# Mutating a minibinder against a Dyadobacter DUF5655 domain-containing protein

Target, the Dyadobacter DUF5655 domain-containing protein: MKKSKSAPSIKPMQKGYDSQISKLAKEIKVYAEEDHLKGKSDEVTELYESFRNAIQNLDPDIEIKPQKMVIGFTHRGKIFADVLVLKSELKCWINLKWGVLDDPKHISRDVSNVGTWGNGDYEIRVSDTKNLEYTMSLVKQALTN

Starting minibinder, 63 residues: QPPPPPDPAYRGYRFSREELDALAAGGRAAAEEIARDVFVDPEEQRGLTRGLLYVVEQDRRRR

In silico complex, binder last:
Amino acid sequence: MKKSKSAPSIKPMQKGYDSQISKLAKEIKVYAEEDHLKGKSDEVTELYESFRNAIQNLDPDIEIKPQKMVIGFTHRGKIFADVLVLKSELKCWINLKWGVLDDPKHISRDVSNVGTWGNGDYEIRVSDTKNLEYTMSLVKQALTN
Amino acid sequence: QPPPPPDPAYRGYRFSREELDALAAGGRAAAEEIARDVFVDPEEQRGLTRGLLYVVEQDRRRR
């Protein structure tokens, strides 16, 4: 016990085992919503959670697909919106081609003419929940198109 | 030849024409400000900064 490092095979094996699991998780590139919220304010975190919950309420089959930079929202395997969590606001890209969205309040911006780096031709900046229901009416159009 | 395109994991960011023109005018400092707004981790900030500058260069070539 004393000379054999009291539980050497268990402790080294347990340590090696934990290290292997950590390496495997990183190789799989599993991202979580928490990775996007770490280091962000309580205010923008609450804003994101309100926005996410509103999106999820649009349809029971919506799934959240966190990626490295954006959080994707999918319906039946297709991403219809992407959300980026910034320091004090959100950006949301709606996966519709320019010209398709019915946006009578004109809160969306045209992002169709800037390369192929990303999806969707509409961008919405979200800094509060004052227009959440209207904003969801825009997001829903990508869900049903 | 130019450096390779940025890591595709940074894809998903789309620009209005106005944003891209402002980024082009502000150069690296403007790209770094955007990257600090997106990421806390300095390594990720550098990766996004390179990607933003790449997008600016591709836009210049098309004009």

The site combines target strand residues L84, K91, W93 and E123 with several loops, including K68 and M69, L86 and K87, and the stretch from R109 to G120. It offers both nonpolar surface and several positive charges. The binder meets it with a long N-terminal loop, parts of three helices and the turn after helix 2.

All structures and changes in binding described here are computed, and none is confirmed by measurement. Each trial mutates the baseline, meaning the best design so far, and is compared with it. Mutations always refer to the binder.

## Trial 1: P6L/R11A/D37E/R62H

R11 rests on target W117, while D37 lies against target L86 and K87 and hydrogen bonds to the K87 backbone. P6 only grazes target W117, and R62 target N113 and G115.

The variant scores below the baseline. L6 gains contact with target T116 and W117, but A11 loses W117, E37 keeps only its packing against K87, and H62 has no steady partner. The losses at 11 and 37 may outweigh the gain, though the mutations cannot be separated.

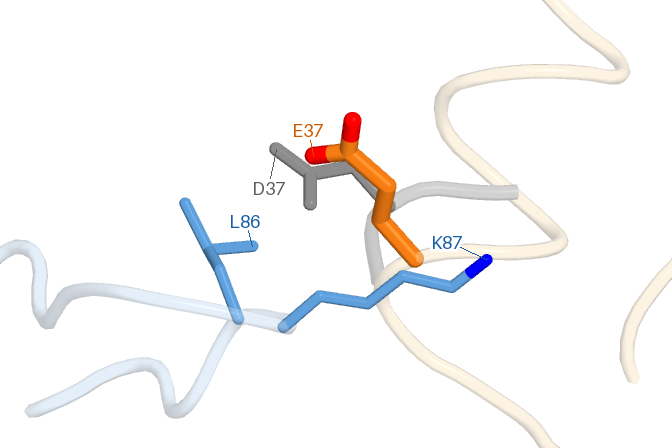
D37E beside target L86 and K87, with the old side chain in gray, the new one in orange and target residues in blue. Only one of the repeated predictions is pictured each time, with dashes for its possible hydrogen bonds; the description keeps to bonds found in a majority of the models.

## Trial 2: S16Y/E44D/G51Y/L52A

S16 lightly touches target R109, D110, V111 and V114, and E44 forms a salt bridge with target K68. G51 and L52, in helix 3, have no steady target contact.

Predicted binding is much weaker, and the binder has no reliable placement. Two large rings replacing small residues could crowd the interface or the fold, and L52A could loosen the helical packing.

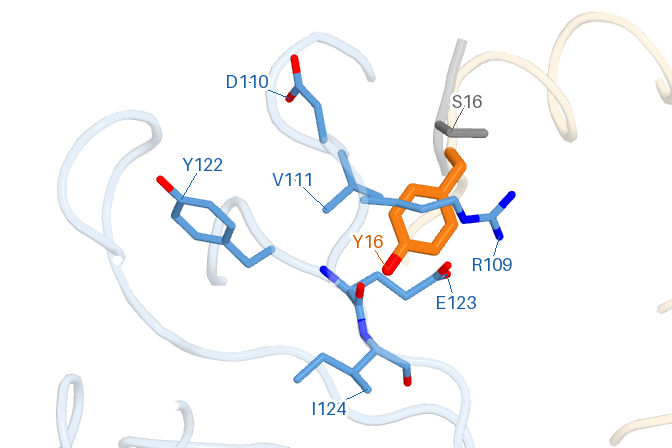
S16Y overlaid on the baseline pose, near target R109, D110, V111 and E123.

## Trial 3: Y13R/L20I/D37S/V38N

Y13 sits against target M69, L84 and W93 and hydrogen bonds to K91. L20 touches target V114, D37 holds target L86 and K87, and V38 contacts target L84 and, through a backbone hydrogen bond, K40.

This set ranks far worse and yields no dependable complex. Making both 13 and 38 more polar could uncover the patch around target L84, but no single mutation can be blamed.

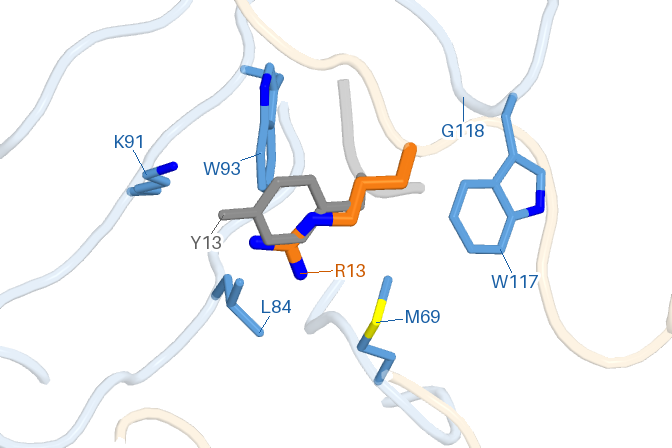
Y13R overlaid on the baseline pose, among target M69, L84, K91 and W93.

## Trial 4: L48H

L48, in helix 3, lies against target M69. With histidine there, the modelled interface deteriorates sharply and the binding mode becomes uncertain. A polar imidazole is probably a poor partner for methionine, and it may also disturb the binder's own hydrophobic packing.

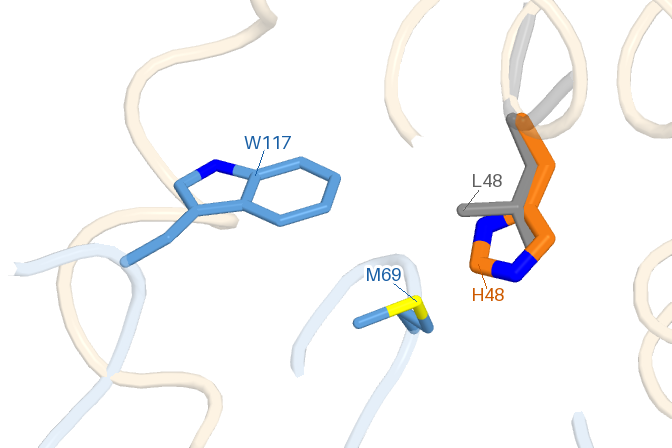
L48H overlaid on the baseline pose, with target M69 and W117.

## Trial 5: D7Y/F15Y/L20F/D37M

D7 pairs with target K68, F15 touches target V114 and W117, L20 also meets V114, and D37 sits at target L86 and K87.

The variant comes out far behind in the prediction, without a trustworthy pose. It removes two negative charges near target lysines and adds bulk near target V114, and either could contribute.

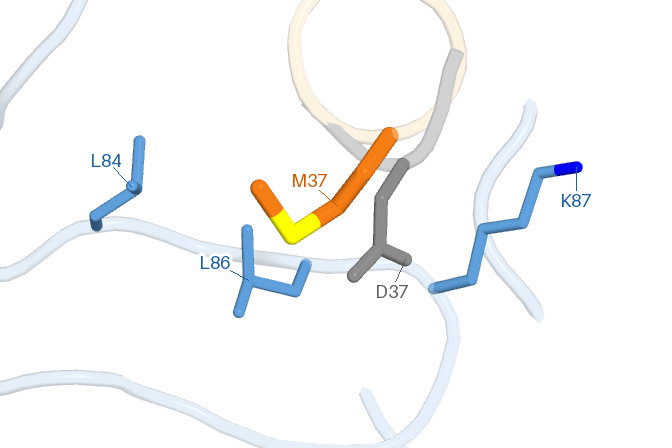
D37M overlaid on the baseline pose, beside target L84, L86 and K87.

## Trial 6: R14L

R14 is heavily engaged. It lies against target W93, V111 and G118, hydrogen bonds to the backbone of V111, G118 and G120, and forms a salt bridge with D121. A backbone hydrogen bond also links it to target W93.

The leucine variant scores far below the baseline, and its position on the target is unresolved. Leucine keeps some nonpolar surface but lacks arginine's reach, charge and hydrogen bond donors, which likely explains the drop.

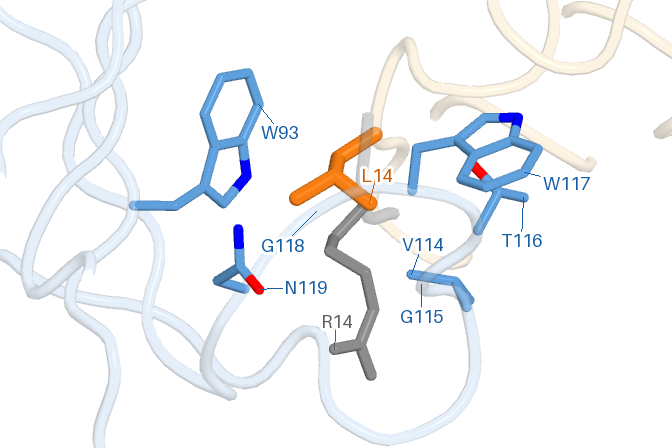
R14L with target W93 and the loop from V114 to N119.

## Trial 7: R17Y

R17, in helix 1, only brushes target D110, N113 and V114. Tyrosine here makes predicted binding much weaker.

Y17 does settle against target N113 and V114 and hydrogen bonds to N113, and binder Y10 gains target M69. However, binder Y13 loses its hydrogen bond to target K91, and binder E19 no longer packs against target R109. The ring may win its local contacts by shifting the binder away from more valuable ones.

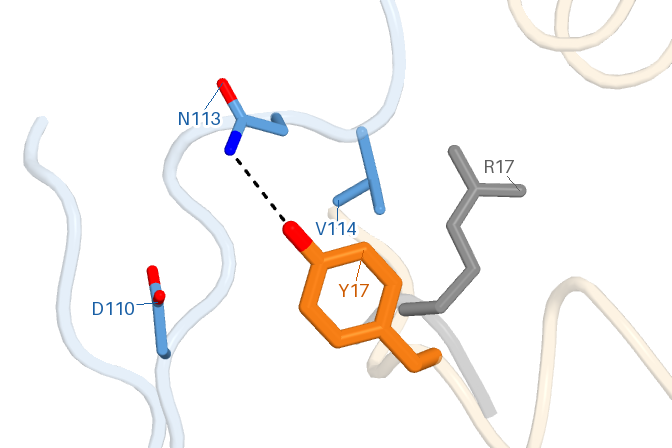
R17Y beside target D110, N113 and V114.

## Trial 8: F39Q

F39, just after helix 2, rests against target M69. The glutamine variant ranks far worse, with no convincing docked arrangement. Aromatic rings pair well with methionine, and a flexible amide probably cannot provide the same cover.

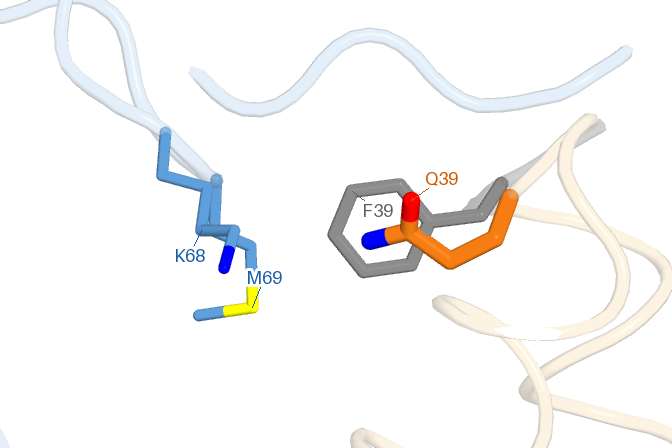
F39Q overlaid on the baseline pose, with target K68 and M69.

## Trial 9: G12Q

G12 sits in the long loop, in faint contact with target M69, V70, W93, W117 and G118. With glutamine, the modelled interface improves, and G12Q is carried forward as the new baseline.

Q12 is also only lightly engaged, now reaching target Q67 and no longer G118, so the contacts do not explain the gain. Replacing glycine may steady the loop, with a side chain flexible enough to fit.

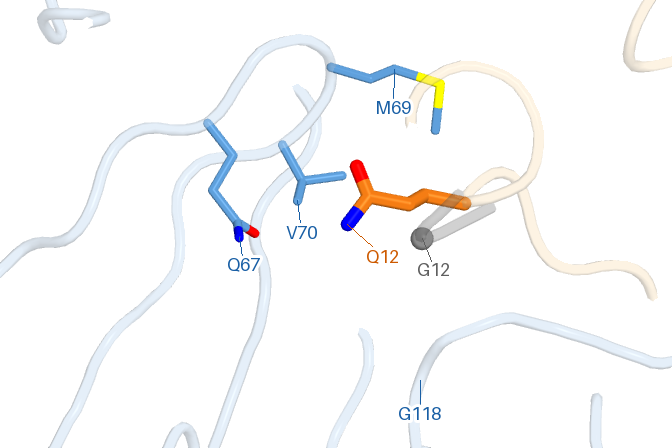
G12Q near target Q67, M69, V70 and G118.

## Trial 10: E19K

E19 forms salt bridges with target K91 and R109 and lies against R109, although the like-charged target E123 is close by.

Reversing the charge puts the variant far behind in the prediction, with no settled pose. Any attraction to target E123 seems too small to make up for placing a lysine beside two positive residues.

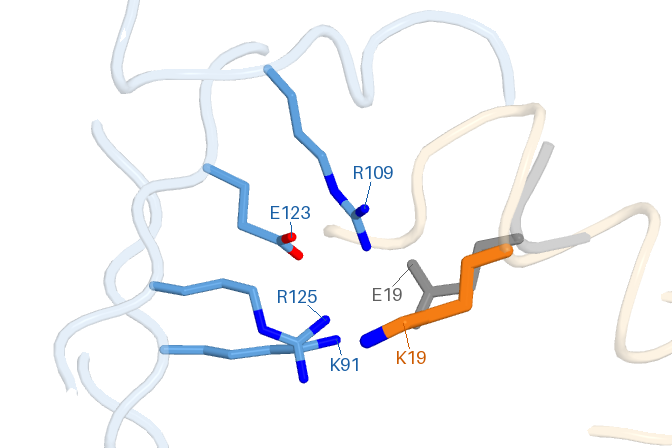
E19K overlaid on the baseline pose, among target K91, R109, E123 and R125.

## Trial 11: A9R

A9 rests against target K68. The arginine variant scores below the baseline.

R9 keeps that contact, binder Q12 gains target M69, and binder E44 gains packing and a salt bridge with target K68. These additions do not account for a decline, but putting a positive charge next to a lysine might.

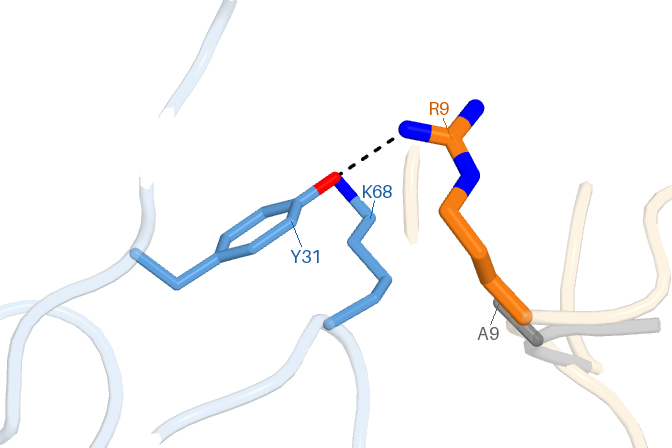
A9R with target Y31 and K68.

## Trial 12: R17K

In the current baseline, R17 just grazes target N113. Despite keeping the charge, the lysine variant ranks worse.

K17 makes the same faint contact, leaving the result unexplained. Since tyrosine also loses here, arginine may contribute something beyond direct contact, such as support for helix 1.

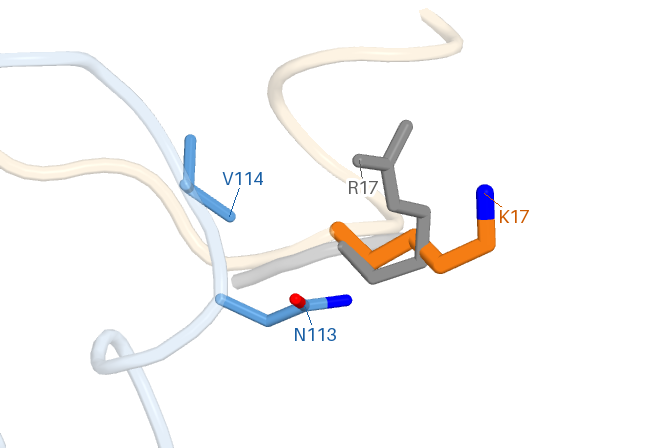
R17K beside target N113 and V114.

## Trial 13: V55G

V55 touches target W117 in the starting design but has no steady partner in this baseline. With glycine, predicted binding is much weaker.

G55 skims target W117, binder Q12 gains hydrogen bonds to target Q67 and the M69 backbone, and binder Y13 gains target W93. Binder R14 loses the salt bridge it makes with target D82 in this baseline. Glycine likely destabilizes helix 3 and leaves a packing gap.

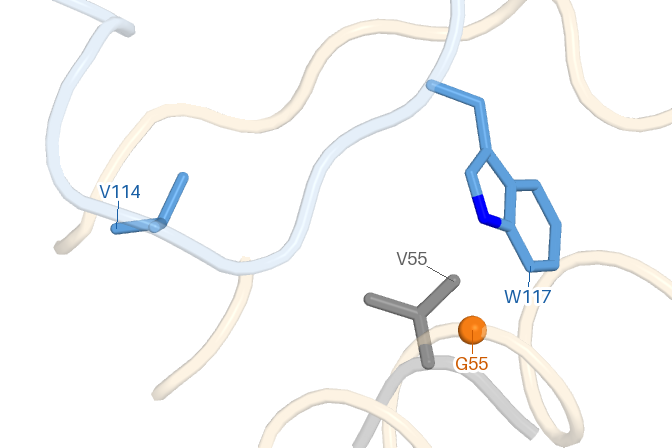
V55G near target V114 and W117.

## Trial 14: Q12I

Q12 makes light contact with target Q67, M69, V70, W93 and W117. Isoleucine makes the modelled interface deteriorate markedly.

I12 forms a backbone hydrogen bond with target T116, while binder R14 gains a hydrogen bond to the target G120 backbone and loses its D82 salt bridge. Both glycine and glutamine fare better here, so a beta-branched side chain may force the loop into a less suitable shape.

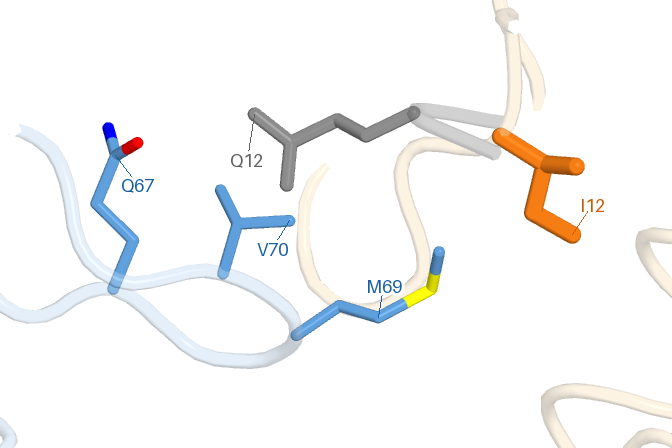
Q12I near target Q67, M69 and V70.

## Trial 15: P8K/A9Y/R14A/V40H

P8 has no steady partner, A9 touches target K68, and V40 touches target G39. R14 pairs with target D82 and lies against W93, V111 and G118.

The combination scores far below the baseline and cannot be placed reliably. Given R14L, losing the arginine is a plausible cause, though the other mutations may add to it.

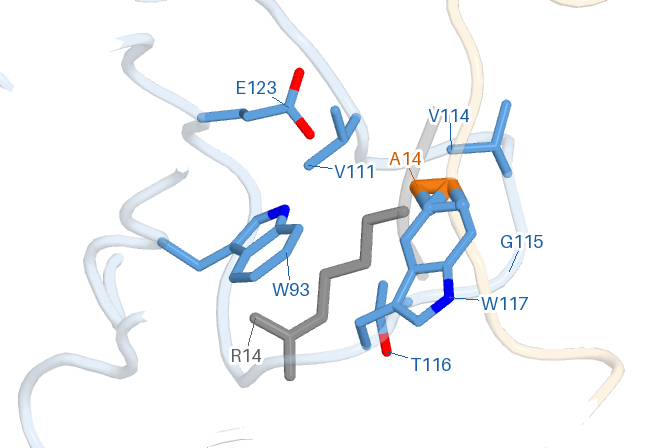
R14A with target W93, V111, V114 to W117 and E123.

## Trial 16: P8K/R14K/S16T/E19M

P8 is free of steady contacts, and R14 engages target D82, W93, V111 and G118. S16 leans on target R109, and E19 bridges target K91 and R109.

This variant ranks far worse, again without a credible pose. Lysine lacks arginine's flat, multiply hydrogen-bonding head, and methionine cannot form salt bridges. Either could matter, so this does not show how R14K would fare alone.

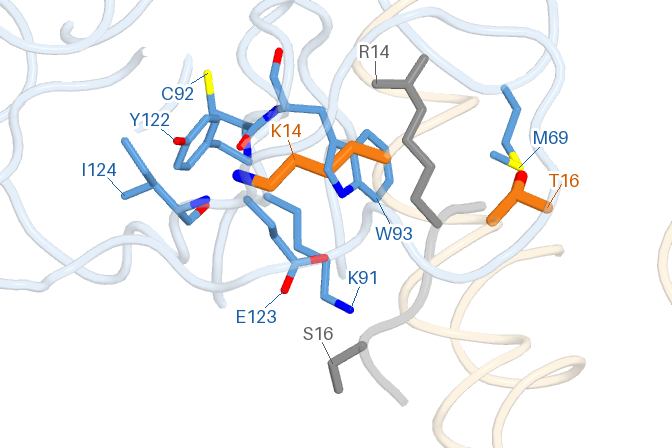
R14K and S16T overlaid on the baseline pose, near target M69, K91, W93 and E123.

## Trial 17: Y13R

Y13 covers target M69 and L84 and hydrogen bonds to K91. With arginine as the only change, predicted binding is much weaker and the pose is uncertain.

Tyrosine probably suits this spot because its ring meets nonpolar residues while its hydroxyl can accept a hydrogen bond from lysine. Arginine brings a like charge instead, which could also account for trial 3.

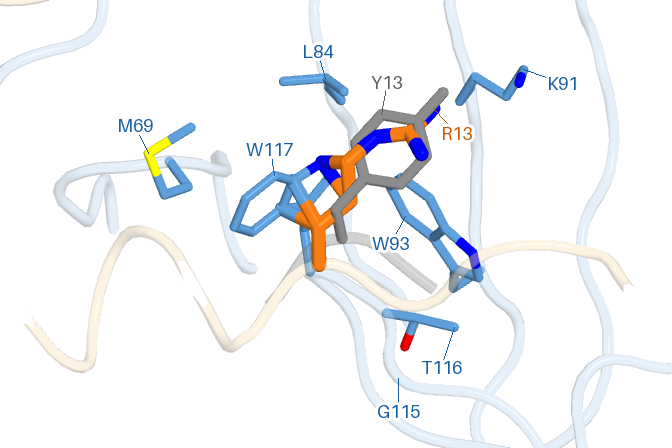
Y13R with target M69, L84, K91, W93 and W117.

## Trial 18: P8L

P8 has no lasting contact with the target. The leucine variant comes out about level in the prediction, so the baseline stays.

L8 reaches target W117, and binder F39 gains target K68. The added contact may be too peripheral to matter, or may be offset by losing proline's rigidity.

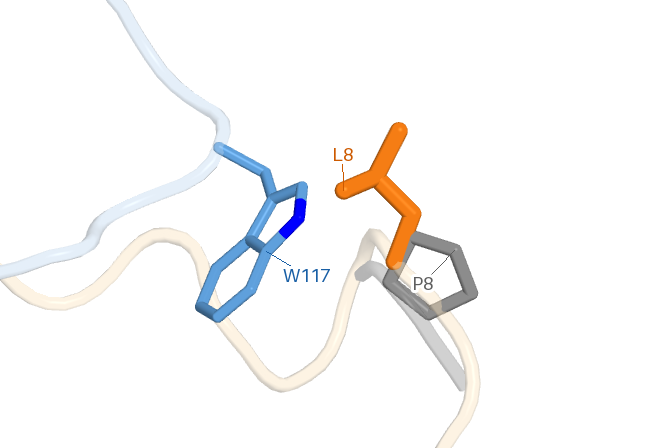
P8L beside target W117.

## Trial 19: P6D/F15L/V40N/E44D

P6 has no steady partner, and V40 touches target G39. F15 now only skims target D110, V111 and V114, and E44 is in faint contact with target K68.

The variant scores above the baseline, and all four mutations are carried forward. D44 forms a salt bridge with target K68, and L15 makes a backbone hydrogen bond with target N113. N40 grazes target K38, while D6 has no steady contact.

Elsewhere, binder R11 gains hydrogen bonds to the backbone of target G115 and W117, and binder V38 gains target M69. Binder Y10 leaves target K68, and binder D37 and V38 lose backbone hydrogen bonds to target K87 and K40, respectively. The loop may sit better, and extra negative charge may suit this lysine-rich site, but no mutation can be credited alone. E44D also appears in the losing set of trial 2.

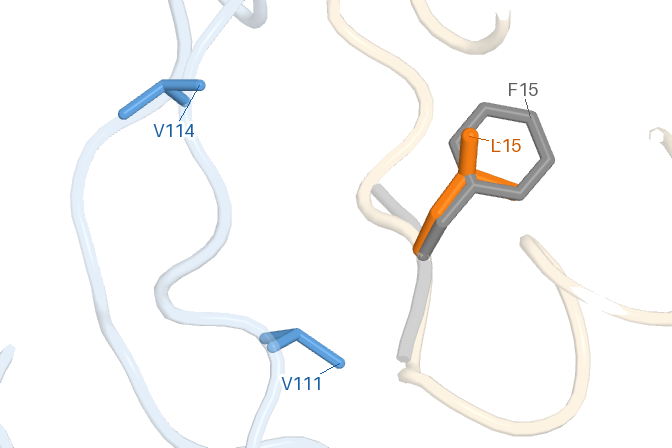
F15L beside target V111 and V114.

## The resulting design

The best design carries P6D/G12Q/F15L/V40N/E44D. It ranks far better than the start, and its interface is predicted with confidence.

Final sequence: QPPPPDDPAYRQYRLSREELDALAAGGRAAAEEIARDVFNDPEDQRGLTRGLLYVVEQDRRRR

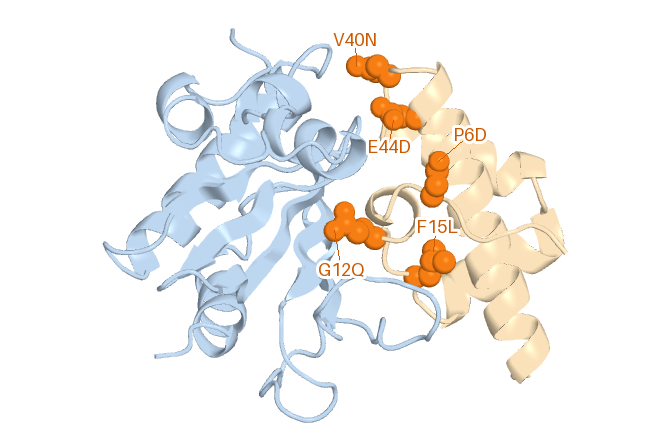
The whole final complex, with the target in pale blue, the binder in pale orange and side chains that differ from the start as orange spheres.

## What this target wants from a binder

The predictions favor nonpolar cover for target M69 and L84, supplied by binder Y13, V38 and F39, with Y13 also hydrogen bonding to target K91. They favor arginine at binder position 14, against target W93 and V111, although its polar partners vary between models. Binder R11 lies along target G115 and W117, but is never tested alone.

Acidic side chains appear to suit the target's positive charges. Binder E19 pairs with target K91 and R109, binder D7 and D44 pair with target K68, and binder D37 reaches the target K87 backbone. Of these, only E19 is tested by a single mutation.

Within the binder, the predictions favor glutamine over glycine or isoleucine at 12, arginine at 17, leucine at 48 and valine at 55. They argue against positive charge at 9, 13 or 19, polar replacements at 39 or 48, and glycine at 55. Extra contacts at the edge, as with Y17 or L8, do not by themselves make predicted binding stronger.